Q: A phenylalanine sits in a loop at this site, beside strands bearing both hydrophobic and charged side chains. What is the protein?

A: The target is a glyoxalase family protein from Verrucomicrobiota. No binder here has been made or assayed; all structures and binding effects are predictions.

Q: The binder is a nanobody, and both chains are numbered sequentially.

Target: MTQAIAPILDSIGQLEIRVGDLEEARAFYVDALGVEMDSSFGQTMMLRCGDLSIMVQESTTRPIGCPIYFRVDGRVHEVAEHLKANGIHFKSGPSCIVEEFMGKSSWLGFFEDPWGNPLGLMGDMPV

Starting binder: QVQLQESGGGLVQAGGSLRLSCAASRSTADVLVTNWYRQPPGMQRELVATIFFDGRIMYADSVKGRFTISRDRARNTVYLQMNSLKPEDTGVYYCNALYYYAEEPEIYEYWGQGTQVTVSS

This is the structural model for those sequences.
Amino acid sequence: MTQAIAPILDSIGQLEIRVGDLEEARAFYVDALGVEMDSSFGQTMMLRCGDLSIMVQESTTRPIGCPIYFRVDGRVHEVAEHLKANGIHFKSGPSCIVEEFMGKSSWLGFFEDPWGNPLGLMGDMPV
Amino acid sequence: QVQLQESGGGLVQAGGSLRLSCAASRSTADVLVTNWYRQPPGMQRELVATIFFDGRIMYADSVKGRFTISRDRARNTVYLQMNSLKPEDTGVYYCNALYYYAEEPEIYEYWGQGTQVTVSS
């Protein structure tokens, strides 16, 4: 009968990525990665990834961002090959990080955008 | 270079409990996954519990409901709480962790030395 207390912060509304050039960023995120574009204005481009908004901000001050991992369960190898065909260079992987466990394996791959922002591809594959 | 050190193993009667610890010698900020394996006598090593960096947890069916994996970030330590122990839980328990370092873009795998768990009937 005990009910857990609901968290106060329970949803992420938006992420931000800082880039050096919006046209180059559009070629990378929209054309090469296939992330949906909502709009752009000024030095800002707004992307949509599922329910999550990603703000891409052109800036001369660009601290390295937090890693963003795109989840593609069931499609890791297909998506990785597609991204490679579009010019994405995986710095590592995709590699199997948990082998055959409860009917699936878990995979991670790592790459970067042109400005060094860390990105990843993650997912489980059926065995 | 990371060193993993297990502790908490021992001899316990069936129905009892043990808590295993896996202490990392360096920060776990770059850890992708930490696993607990066990090797029963005369058998191959098998995965029993997994905790991912993003917080997802997985258990083998044979331990589900009895074992709990958890993490203490401040101590760089992952725990395996083992309740309702059975003789078939006897074996050497190993901590395993995979790390990713962006500056050296490779996945690095580390193993602890193992800790013996013996469950008497």

With the best design so far as our reference, what comes of changing binder Leu32 to Thr in CDR1, plus Asp54 to Ser and Met58 to Tyr in CDR2?

A: Computed binding goes down, so the start remains the reference. Neither design docks reliably, leaving no contacts to explain the difference.

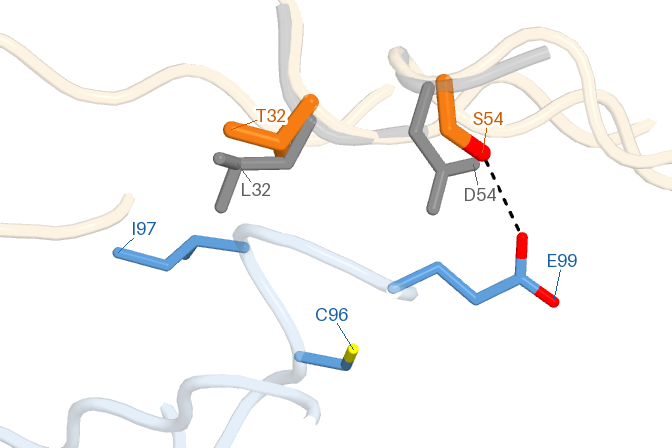
Leu32 to Thr and Asp54 to Ser near target Cys96, Ile97 and Glu99, with old side chains overlaid in gray, new ones orange and target residues blue. Only one of the repeated predictions is pictured each time, with dashes for its possible hydrogen bonds; the description keeps to bonds found in a majority of the models.

Q: What about Ala102 to Asp in CDR3?

A: It is superior by the score and becomes the reference. A credible pose appears, with Asp102 making a salt bridge and a backbone hydrogen bond to target Lys91. That pairing probably outweighs repulsion from nearby target Glu112.

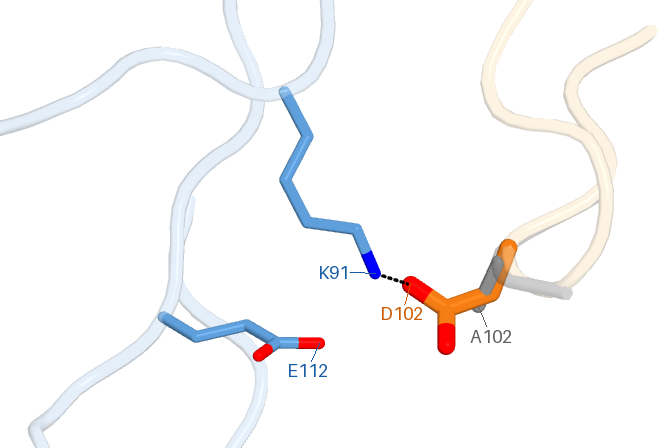
Ala102 to Asp beside target Lys91 and Glu112.

Q: And Asp30 to Arg in CDR1, with Thr50 to Val and Met58 to Pro in CDR2?

A: Computed binding goes up, and all three are kept. Arg30 hydrogen-bonds to target Tyr69, where aspartate had no lasting partner. Positions 50 and 58 still lie against the target's loop phenylalanine, Phe101, although contacts with target Met102 and Ile97 are lost. No single replacement can take the credit.

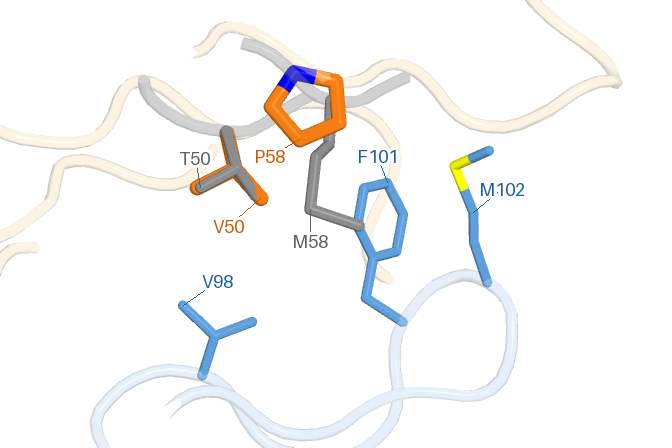
Met58 to Pro and Thr50 to Val near target Val98, Phe101 and Met102.

Q: How does Pro58 to Tyr fare?

A: It is far inferior by the score, so proline stays. Tyrosine still meets target Phe101 and adds a hydrogen bond to target Asp124, so the contacts do not explain the drop. Proline's rigidity may matter.

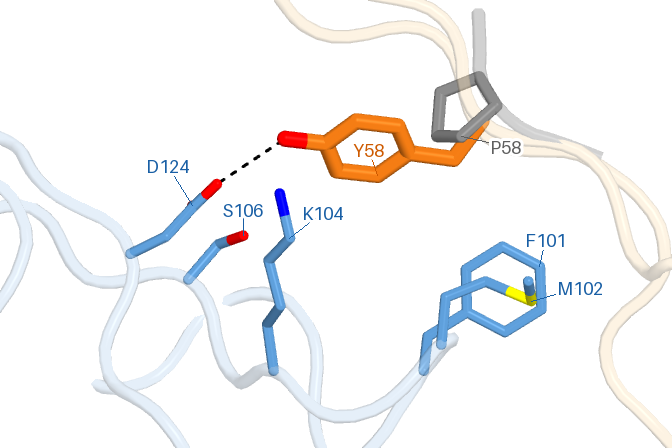
Pro58 to Tyr near target Phe101, Met102 and Asp124.

Q: What does Pro105 to Gly do in CDR3?

A: Computed binding rises, giving a new reference. Proline rested against target Lys91, whereas glycine makes a backbone hydrogen bond to target Ser92. Binder Leu32 regains target Ile97, and binder Asp102 again shows its bonds to Lys91. Flexibility plausibly lets the loop settle.

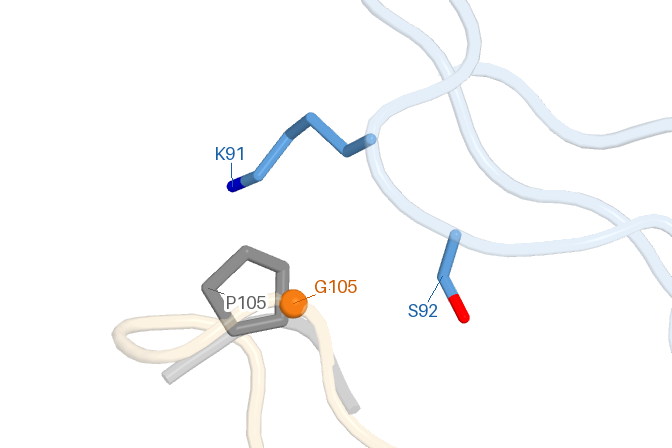
Pro105 to Gly beside target Lys91 and Ser92.

Q: And Phe53 to Tyr in CDR2?

A: Computed binding falls sharply. The ring keeps target Leu108 and Met122 but trades Tyr69 for Ile97. The added hydroxyl may suit this largely hydrophobic patch poorly.

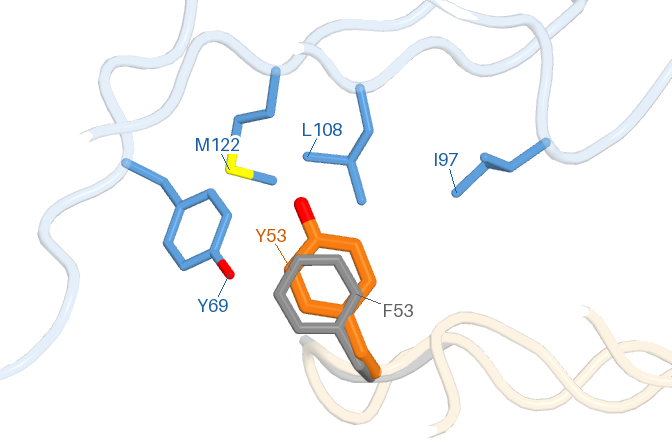
Phe53 to Tyr among target Tyr69, Ile97, Leu108 and Met122.

Q: What follows from Phe52 to Ile in CDR2, with Asp102 to Asn and Gly105 to Ile?

A: The design is far inferior by the score and has no dependable pose. It removes a ring lying on target Ile97, Val98 and Ser106, the charge facing target Lys91, and the flexible glycine. Any of these could contribute.

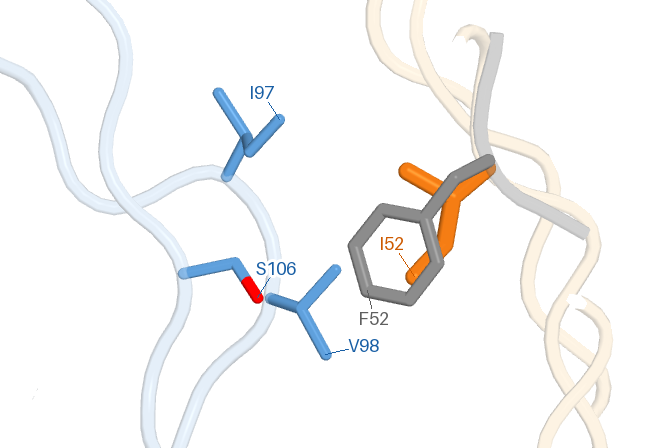
Phe52 to Ile near target Ile97, Val98 and Ser106.

Q: How about Tyr101 to Trp in CDR3?

A: Computed binding goes down. Neither ring holds a contact with the target, but binder Asp102 loses its salt bridge and Gly105 its hydrogen bond, suggesting that the extra bulk disturbs the loop.

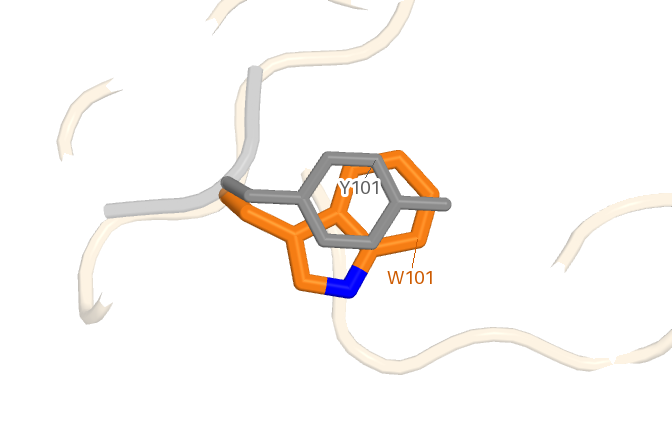
Tyr101 to Trp, with no target residue near enough to draw.

Q: And its neighbour, Tyr100 to Trp?

A: By the score, that is far inferior. Both rings rest on target Ser92 and Phe110, but with tryptophan, binder Leu32 leaves target Ile97 and binder Gly105 loses its hydrogen bond. The larger ring may displace them.

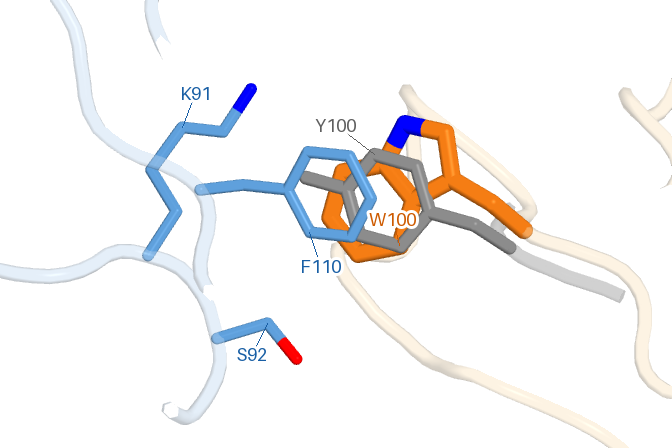
Tyr100 to Trp beside target Lys91, Ser92 and Phe110.

Q: What of Phe52 to Leu, with Ile107 to Val and Tyr108 to Lys in CDR3?

A: Computed binding goes up, and this becomes the reference. Leu52 keeps only target Val98 from the ring's contacts, while binder Val33 gains target Ile97 and binder Asp54 leaves target Met122. Position 107 only grazes the target and 108 has no regular partner, before or after. The contacts offer no clear cause.

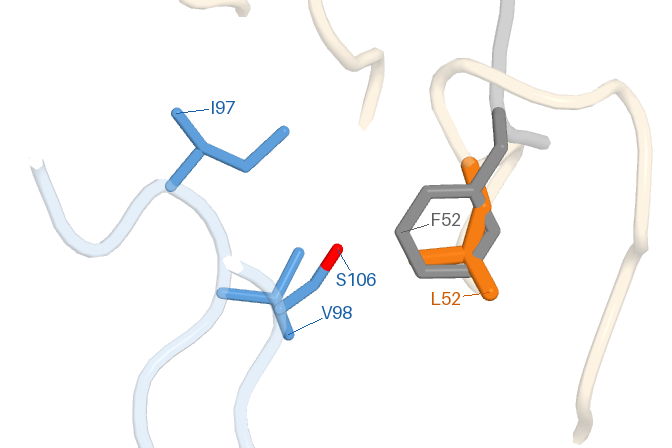
Phe52 to Leu near target Ile97, Val98 and Ser106.

Q: What happens with Arg30 to His, Asp102 to Tyr and, in CDR2, Tyr59 to Trp?

A: Computed binding drops steeply. His30 retains the hydrogen bond to target Tyr69, and Trp59 lies more fully on target Phe101 and Met102. Tyr102 keeps the backbone bond to target Lys91 but cannot form the salt bridge, one possible cause among these changes.

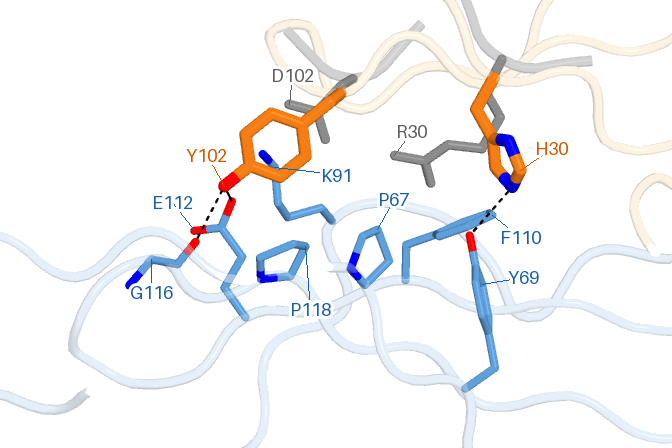
Asp102 to Tyr and Arg30 to His near target Tyr69, Lys91 and Glu112.

Q: And Leu32 to Asp, Asp102 to Glu and Gly105 to Pro?

A: Together they are far inferior by the score. Position 32 gives up target Ile97, Leu108 and Phe110, a hydrophobic surface unlikely to welcome a charge. Glu102 loses the bonds to target Lys91 yet stays near target Glu112, and the hydrogen bonds to target Ser92 and Tyr69 disappear.

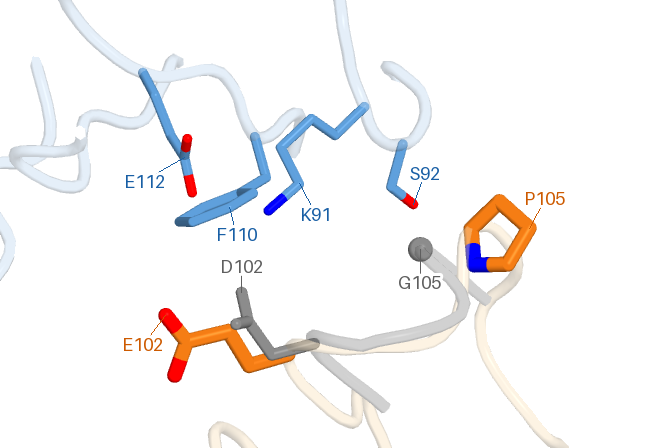
Asp102 to Glu and Gly105 to Pro near target Lys91, Ser92 and Glu112.

Q: How do Leu32 to Met, Pro58 to Met and Tyr59 to Trp fare?

A: Computed binding goes down a long way. Met58 adds target Met102 and Trp59 only brushes that loop, while Met32 loses leucine's hold on the hydrophobic surface. Shape may matter at 32, though its effect is not isolated.

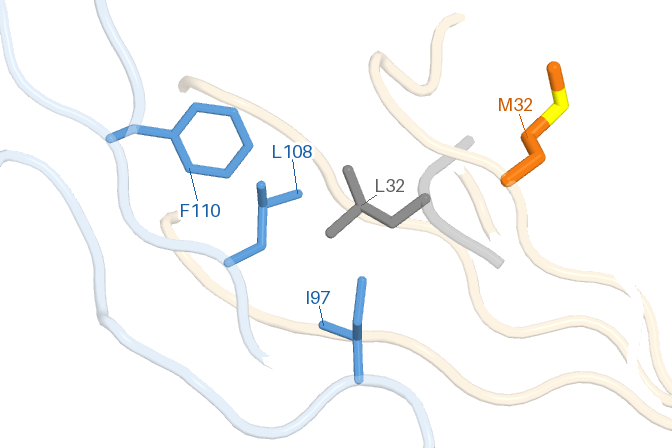
Leu32 to Met near target Ile97, Leu108 and Phe110.

Q: What about Arg56 to Asn in CDR2?

A: It is far inferior by the score. Arginine forms a salt bridge with target Asp124, despite the target's positive Arg71 and Lys104 nearby; asparagine finds no stable partner. Binder Asp102 also loses its salt bridge, so both ion pairs may figure in the cost.

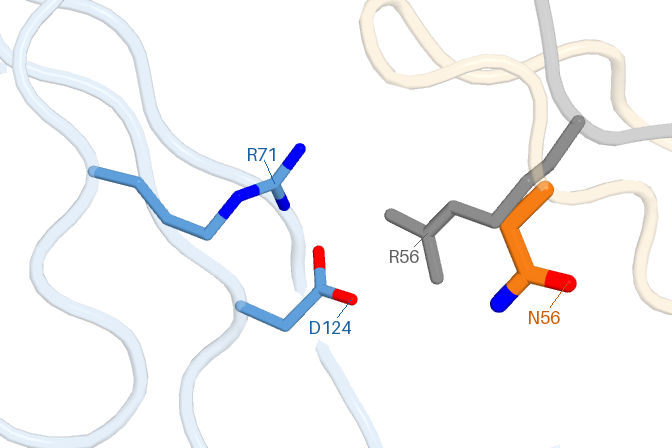
Arg56 to Asn beside target Arg71 and Asp124.

Q: And Arg56 to His, with Leu98 to Val and Tyr100 to Lys in CDR3?

A: Computed binding falls heavily, and no reliable pose remains. The old side chains supplied the bridge to target Asp124 and packing against target Ile97, Ser92 and Phe110. Their shares in the loss cannot be separated.

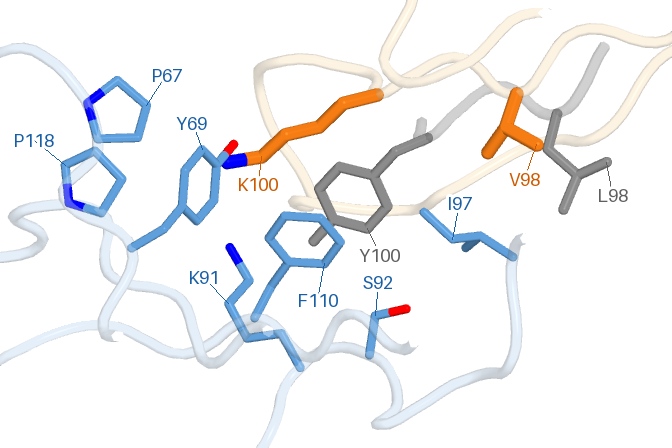
Tyr100 to Lys and Leu98 to Val near target Ser92, Ile97 and Phe110.

Q: What does Phe53 to Arg do?

A: It sends computed binding sharply down. Like tyrosine, arginine keeps target Leu108 but shifts from target Tyr69 to Ile97. Both results suggest that this spot prefers a nonpolar ring.

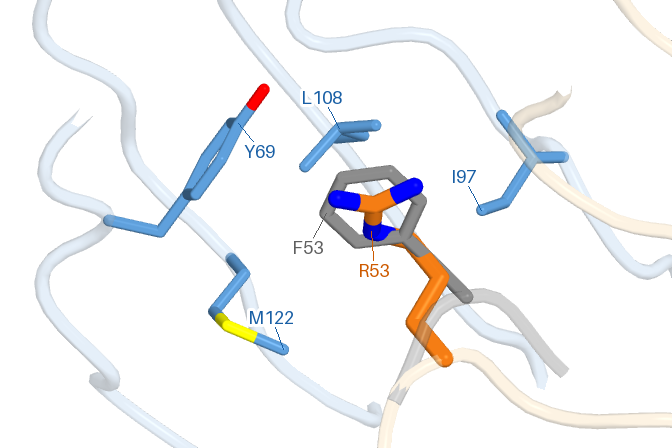
Phe53 to Arg among target Tyr69, Ile97, Leu108 and Met122.

Q: How about Leu32 to Ile?

A: Computed binding is about level, and the reference keeps leucine. Isoleucine holds target Leu108 but loses Ile97 and Phe110. Binder Phe53 and Asp54 pick up target Met122, which may compensate.

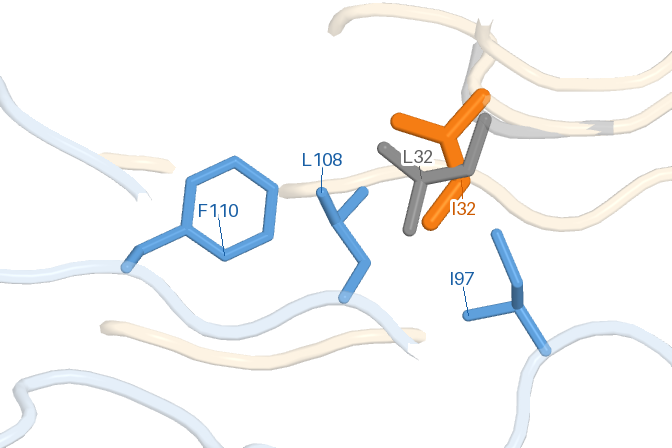
Leu32 to Ile near target Ile97, Leu108 and Phe110.

Q: And Pro58 to Ile?

A: That design is inferior by the score. Isoleucine keeps target Phe101 and adds Met102, so lost packing is not the explanation. As with tyrosine, giving up proline's backbone constraint may be the cost.

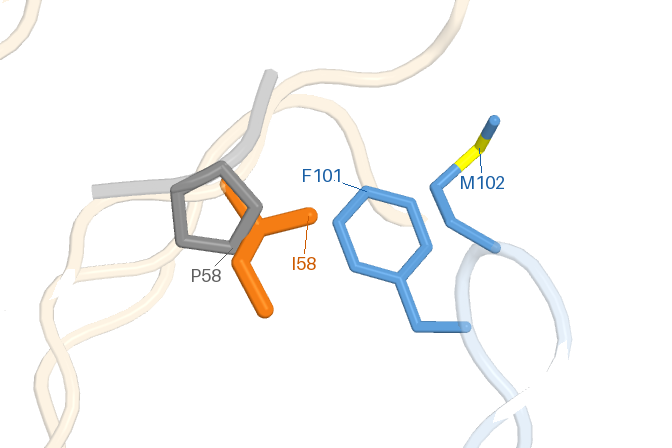
Pro58 to Ile beside target Phe101 and Met102.

Q: Which design is best overall?

A: The one carrying Asp30 to Arg, Thr50 to Val, Phe52 to Leu, Met58 to Pro, Ala102 to Asp, Pro105 to Gly, Ile107 to Val and Tyr108 to Lys. It is far superior to the start by the score, with a confidently predicted interface.

Its sequence: QVQLQESGGGLVQAGGSLRLSCAASRSTARVLVTNWYRQPPGMQRELVAVILFDGRIPYADSVKGRFTISRDRARNTVYLQMNSLKPEDTGVYYCNALYYYDEEGEVKEYWGQGTQVTVSS

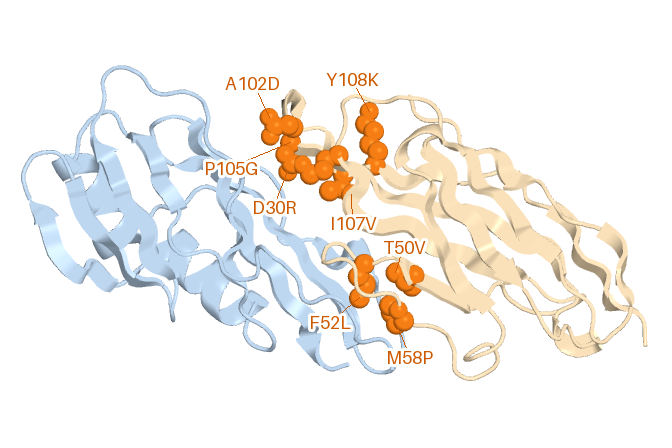
The whole complex, with the target pale blue, the binder pale orange and side chains that differ from the start as orange spheres.

Q: What does this target want from a binder?

A: The predictions favor a hydrophobic core supported by polar pairs. Aliphatic binder residues at 32, 33, 52 and 98 cover target Ile97, Val98, Leu108 and Phe110. Binder Phe53 meets target Tyr69 and Leu108, and binder Tyr100 meets target Ser92 and Phe110. The binder's Leu47, Val50, Pro58 and Ala60 surround target Phe101.

The favored salt bridges join binder Asp54, Arg56 and Asp102 to target Arg71, Asp124 and Lys91, respectively, while binder Arg30 and Gly105 hydrogen-bond to target Tyr69 and Ser92.

In the binder, the predictions argue against added polarity at 53, tryptophan at 100 or 101, and giving up Arg56 or Pro58. Extra contacts alone do not assure better computed binding.